Nanobody variants against D-ribose pyranase

The target was D-ribose pyranase from Maridesulfovibrio salexigens.

Target sequence: MKRTGLLNSELSYIISKLGHFDALTVCDAGLPIPEGVQRIDLAVSEGIPSFIDVVKAVLMEMELESVELAEEFKDVSSDRHDELISVLEMESAQRGKDIPVDYVRHVNFKLNTKKSVAIVRTGEFTPYANITFKAGVVF

Starting nanobody, numbered sequentially along the chain: QLQLVESGGGLVQPGGSLRLSCEASGFTFSDYVFGWYRQAPGKQRELVAFIHTNGKTVYADSVKGRFTISRDNAKNTVYLQMNSLRPEDTAIYYCATSRPRPRGRLVYFDYWGKGTPVTVSS

A model of the two together, with the target as the first chain:
């Protein structure tokens, strides 16, 4: 059994392979997932697993350069967005480094997911609750 | 110039409480974000809590519900009220500060005090 909190084997495998600037997307239950991008489908039912819980699990293992969010996430689903920002602020402060948050229009967010190494689907029903992580390096 | 001085640490029994203070000087206190870190022997420094200029607070899961961060702009002081203390809370506690980042930027800290020791044991 793994000693760290991330137990999912597909997600662990993908994170271990990421090079600098490689992208990993965690999405709500409704985000269209492009053909040719690996789907890691964790959704069981509404809210299971939640977007925030999956984000926290990724952050246990992944070194970060930056993150990308849709502008609509902030404007339409502000409570979940603010919850996500609090999680990311804790990580930035704990890691002792600036982690930029880039906002793009949702249509461009979707186009950019074509370049993600994998897309992790959650049971989240909150509109626009998606994040693309860009991998950093420890050196 | 910029100074952070922690106080209020000490020895306390499990289940007890302590209130840490961080007095700040050399800058306009109300413009700064403040946090508390802790470091146990042989462990990495970990963030405990921080408080924004507007009073919004963020807590580590390990202390949520037991610790409360607050600020008093009139006294240039940040507090950490620690309740229901456990032996695993034993550490040196450091006050930290940073200017707030532009909207959409995440907080990180680049100034620390010298720390105040907290020991929780019977």
């Amino acid at each position: 059994m793994k000693r760290t909190g991330l137990l999912n084997s597909e997600l662990s495998y993908i994170i271990s392979k990421l090079g600098h600037f490689d992208a990993l997307t965690v999405c709500d239950a409704g985000l269209p997932i492009p053909e040719g991008v690996q789907r890691i489908d964790l959704a069981v039912s509404e809210g299971i697993p939640s977007f925030i819980d999956v984000v926290k699990a990724v952050l246990m293992e992944m070194e970060l350069e930056s993150v990308e969010l849709a502008e609509e996430f902030k404007d339409v689903s502000s409570d979940r967005h603010d919850e996500l920002i609090s999680v990311l602020e804790m990580e930035s402060a704990q890691r002792g480094k600036d982690i930029p948050v880039d906002y793009v229009r949702h249509v461009n967010f979707k186009l950019n997911t074509k370049k993600s190494v994998a897309i992790v689907r959650t049971g989240e029903f909150t509109p626009y609750a998606n994040i693309t992580f860009k991998a950093g390096v420890v050196f | 110039q910029l100074q952070l001085v922690e106080s209020g640490g000490g020895l306390v029994q499990p289940g007890g409480s302590l209130r840490l203070s961080c007095e700040a000087s050399g800058f306009t206190f109300s413009d700064y974000v403040f946090g508390w870190y802790r470091q146990a022997p042989g462990k990495q420094r970990e963030l405990v809590a921080f408080i924004h200029t507007n009073g919004k607070t963020v807590y580590a899961d390990s202390v949520k519900g037991r610790f409360t961060i607050s600020r008093d702009n009139a006294k240039n002081t940040v507090y950490l009220q620690m309740n229901s203390l456990r032996p695993e809370d034993t550490a040196i506690y450091y006050c930290a500060t940073s200017r707030p980042r532009p909207r959409g930027r995440l907080v990180y800290f680049d100034y620390w005090g010298k720390g105040t020791p907290v020991t929780v044991s019977s």

All structures and binding effects described here were computed, not measured.

1. The first design carried p.Phe109Met in CDR3, where the phenylalanine had rested on target Ala93. Its predicted affinity was lower than that of the parent, the best design so far, and it was dropped. No reliable pose emerged, so a need for the flat, rigid ring could only be inferred.

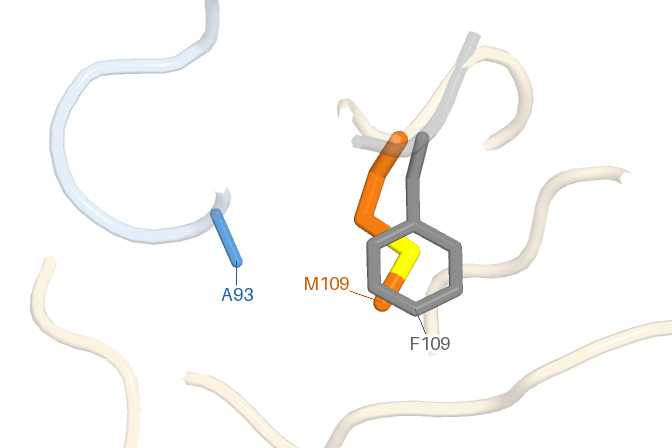
p.Phe109Met beside target Ala93, with the old side chain gray, the new one orange and target residues blue. The close-ups each come from a single predicted structure, whose polar contacts are dashed; some don't hold up in repeat predictions, and the text doesn't count them.

2. The mutation p.Val107Leu changed a CDR3 residue whose backbone hydrogen-bonded to target Ser92 and Ala93. With it in place, the parent was predicted to be far outperformed, and this design became the parent. Leu107 kept both bonds and added packing on target Glu89 and Ala93, probably because the longer side chain could reach the helix surface. Nearby, binder Arg101 gained a salt bridge to target Asp98, and binder Leu106 traded contact with target Glu89 for a backbone bond to Ile99.

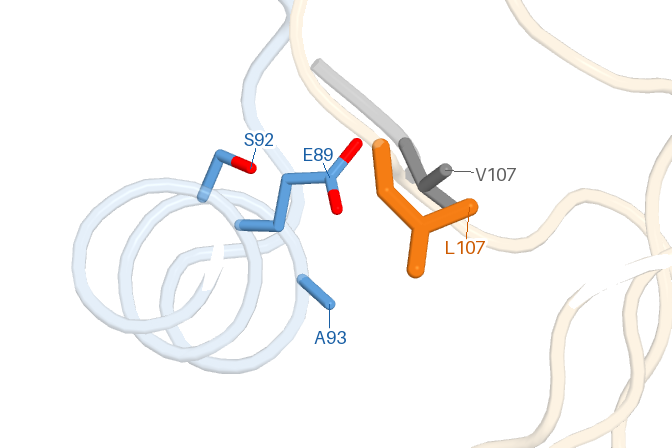
p.Val107Leu with target Glu89, Ser92 and Ala93.

3. This design combined p.Arg101His and p.Leu106Tyr in CDR3. The arginine had paired with target Asp98, while the leucine had lain against target Leu88, Ser92, Ile99 and Val101. For predicted binding, the pair was very harmful and was discarded. The binder could not be placed with confidence. Tyrosine may have been too bulky for that largely hydrophobic patch, but the loss of the arginine could also have mattered.

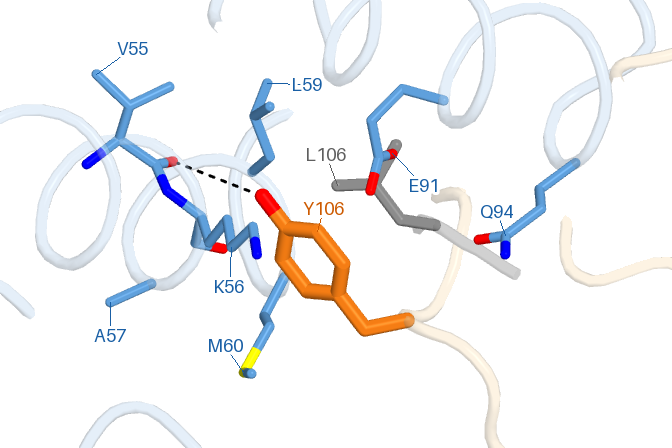
p.Leu106Tyr, with the parent laid onto the new pose, near target Lys56, Leu59, Met60 and Glu91.

4. In CDR3, p.Arg105His replaced an arginine that formed a salt bridge with target Asp98 and touched Pro100. Against the target, it made for a better predicted binder and was carried forward. His105 hydrogen-bonded to and packed against Asp98. The backbone bond of binder Leu106 moved from target Ile99 to Asp98, and binder Arg101 lost its salt bridge. A close fit around the aspartate may have outweighed the lost charge pairs.

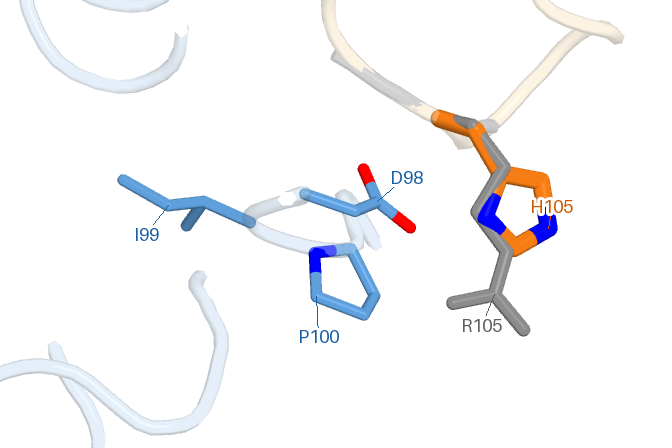
p.Arg105His with target Asp98, Ile99 and Pro100.

5. The mutation p.Tyr108His altered a CDR3 residue lying along target Gly96, Lys97 and Asp98. The variant's computed affinity was similar to that of the parent, which was retained. Histidine covered the same loop residues, suggesting that the tyrosine's larger ring and hydroxyl added little.

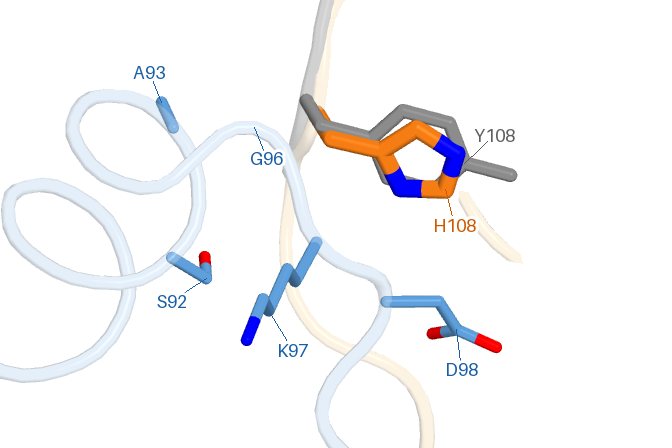
p.Tyr108His with target Gly96, Lys97 and Asp98.

6. Here p.Gly104Leu and p.Leu106Thr came together in CDR3. The glycine had made a backbone hydrogen bond with target Val101, and the leucine had covered target Leu88, Ser92, Ile99 and Val101. With both changes made, the parent remained by far the better predicted binder. No dependable pose was found. A side chain at 104 might have strained the loop, and threonine offered less hydrophobic surface, but their effects could not be separated.

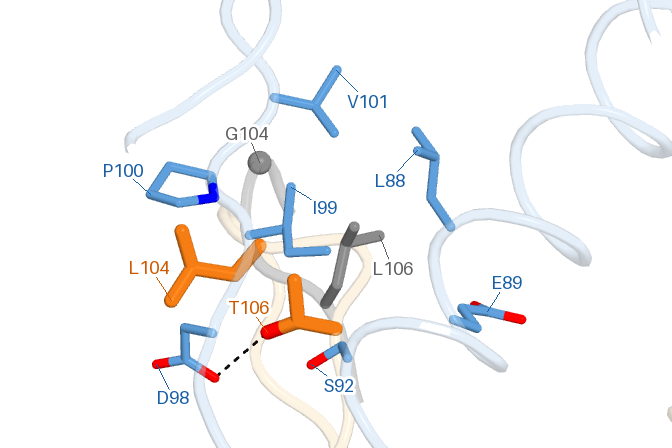
p.Gly104Leu and p.Leu106Thr with target Leu88, Ser92, Ile99 and Val101.

7. In CDR2, p.Val58Ser replaced a valine that sat against target Ser86 and Met90. For modelled binding, the mutation was harmful and was not kept. Ser58 still reached Met90 but no longer Ser86, and binder Leu106 lost contact with target Ser92. The small polar side chain probably covered this stretch of helix less well.

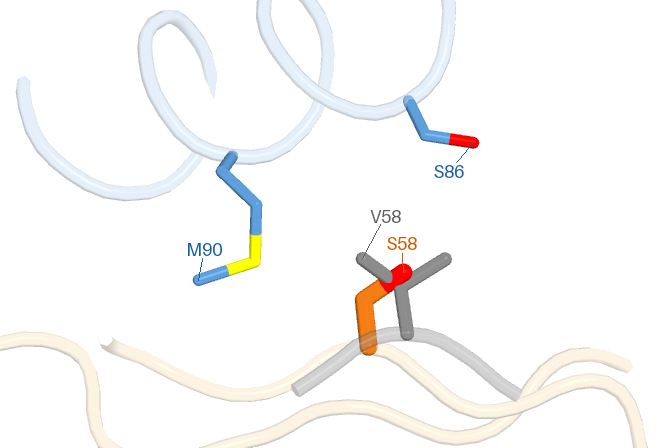
p.Val58Ser with target Ser86 and Met90.

8. The single mutation p.Gly104Phe changed the glycine whose backbone bonded to target Val101. It made for a much worse predicted binder and was set aside. Phe104 kept the bond and touched target Tyr103, but binder Leu107 lost its packing on target Glu89 and Ala93, and framework Leu47 also left Ala93. Accommodating the ring may have shifted the binder off the helix.

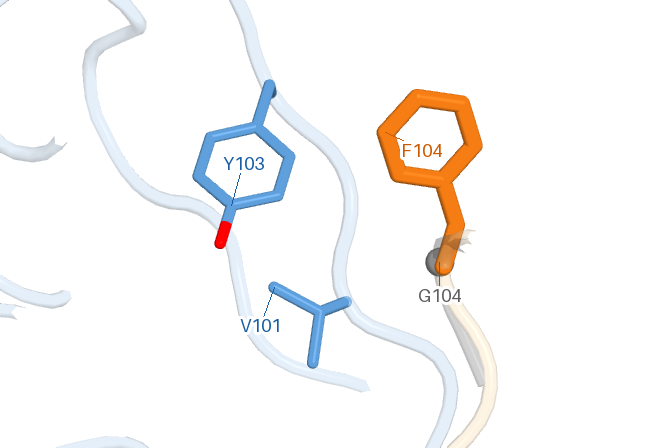
p.Gly104Phe with target Val101 and Tyr103.

9. The mutation p.His105Asn replaced the histidine that touched and hydrogen-bonded to target Asp98. Predicted affinity was far lower than the parent's, so histidine stayed. Asparagine made the same kinds of contact, which left the size of the drop unexplained. Elsewhere, binder Leu47 and Leu107 lost packing on target Ala93, while binder Tyr37 gained it.

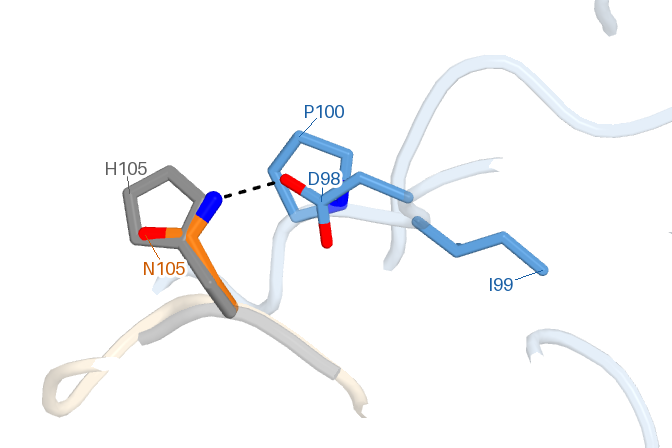
p.His105Asn with target Asp98, Ile99 and Pro100.

10. In CDR2, p.His52Lys changed a histidine that hydrogen-bonded to target Glu89. With this mutation, the parent was expected to be slightly outperformed as a binder, and the design took its place. Lys52 formed a salt bridge with the same glutamate. A full positive charge likely suited the carboxylate better than a mostly neutral ring.

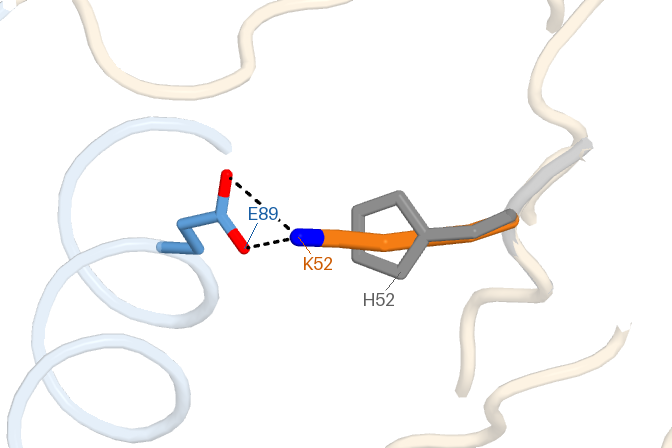
p.His52Lys with target Glu89.

11. The mutation p.Leu106Lys replaced the leucine then contacting target Leu88, Glu89, Ser92, Ile99 and Val101. For predicted binding, it was severely harmful, and leucine was retained. The pose was too uncertain to assign contacts. A plausible cause was the cost of placing a charge against a mostly nonpolar patch.

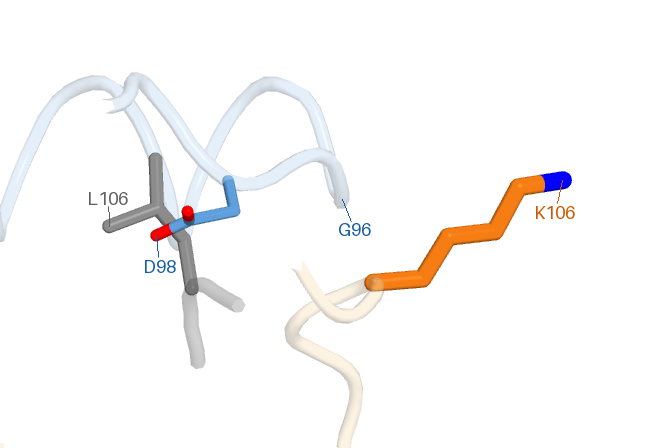
p.Leu106Lys, with the parent laid onto the new pose, near target Gly96 and Asp98.

12. This design paired p.His105Arg with p.Tyr108Lys. The histidine had engaged target Asp98, and the tyrosine had spanned target Gly96 to Asp98. Together they made for a slightly better predicted binder, and both were carried forward. Arg105 formed a salt bridge with Asp98, bonded to its backbone and packed on it and target Pro100, while Lys108 kept the tyrosine's contacts. Binder Arg101 regained its salt bridge to Asp98, and binder Leu106 its backbone bond to target Ile99. Added positive charge near the aspartate may have helped, though neither mutation could be credited alone, and histidine had earlier ranked above arginine alongside Tyr108.

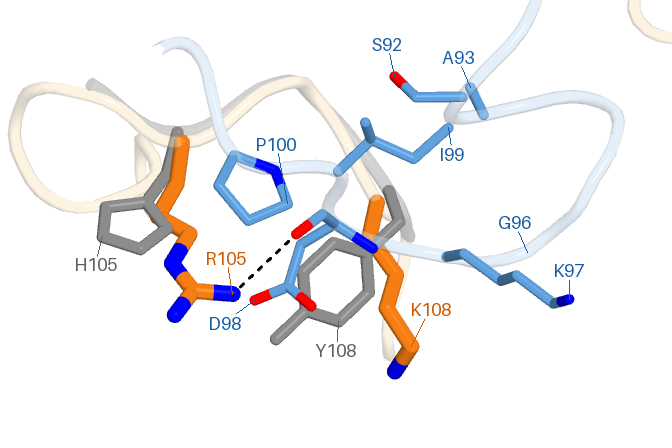
p.His105Arg and p.Tyr108Lys with target Gly96, Lys97, Asp98 and Pro100.

13. In CDR2, p.Tyr59Lys changed a residue that only grazed target Met90. The variant's modelled affinity was similar, and the parent stood. Lysine made equally faint contact, suggesting that the position was too peripheral to matter much.

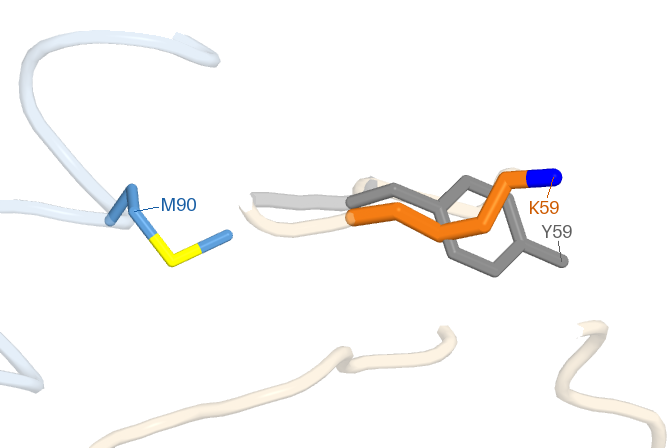
p.Tyr59Lys with target Met90.

14. This design joined p.Val33Ile in CDR1 with p.Lys108Phe in CDR3. The valine had no persistent target contact, and the lysine had lain along target Gly96 to Asp98. With both introduced, the parent remained the better predicted binder. Ile33 made no lasting contact either, and Phe108 missed Gly96. Binder Asp61 lost its salt bridge to target Lys56, and binder Arg101 and Arg105 lost some contact with Asp98, although binder Arg103 paired with target Glu71. These losses may have explained the decline, but neither mutation was tested alone.

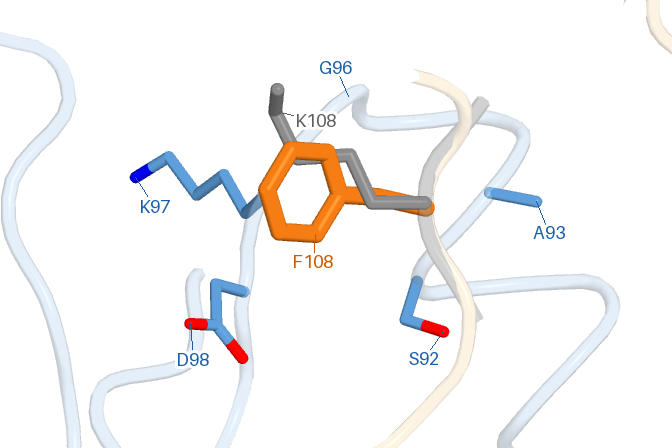
p.Lys108Phe with target Gly96, Lys97 and Asp98.

The best overall was design 12, predicted to bind far better than the start. It carried p.His52Lys, p.Val107Leu and p.Tyr108Lys, with position 105 back at arginine.

Final sequence: QLQLVESGGGLVQPGGSLRLSCEASGFTFSDYVFGWYRQAPGKQRELVAFIKTNGKTVYADSVKGRFTISRDNAKNTVYLQMNSLRPEDTAIYYCATSRPRPRGRLLKFDYWGKGTPVTVSS

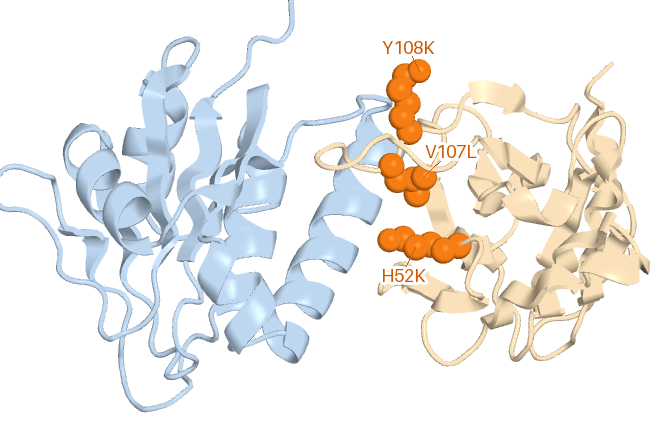
The final complex, with the target pale blue, the binder pale orange and side chains that differ from the start as orange spheres.

The predictions favored a binder whose CDR3 followed the target from Leu88 to Val101, with glycine at 104, leucine at 106 on the hydrophobic patch, leucine at 107 against the helix and phenylalanine at 109. Near target Asp98, they favored binder Arg105 with Lys108, or His105 with tyrosine or histidine at 108. In CDR2, they preferred lysine at 52 opposite target Glu89 and valine at 58 over target Ser86 and Met90. They argued against bulk at binder position 104, asparagine at 105, methionine at 109, serine at 58, and a charged or possibly any polar side chain at 106.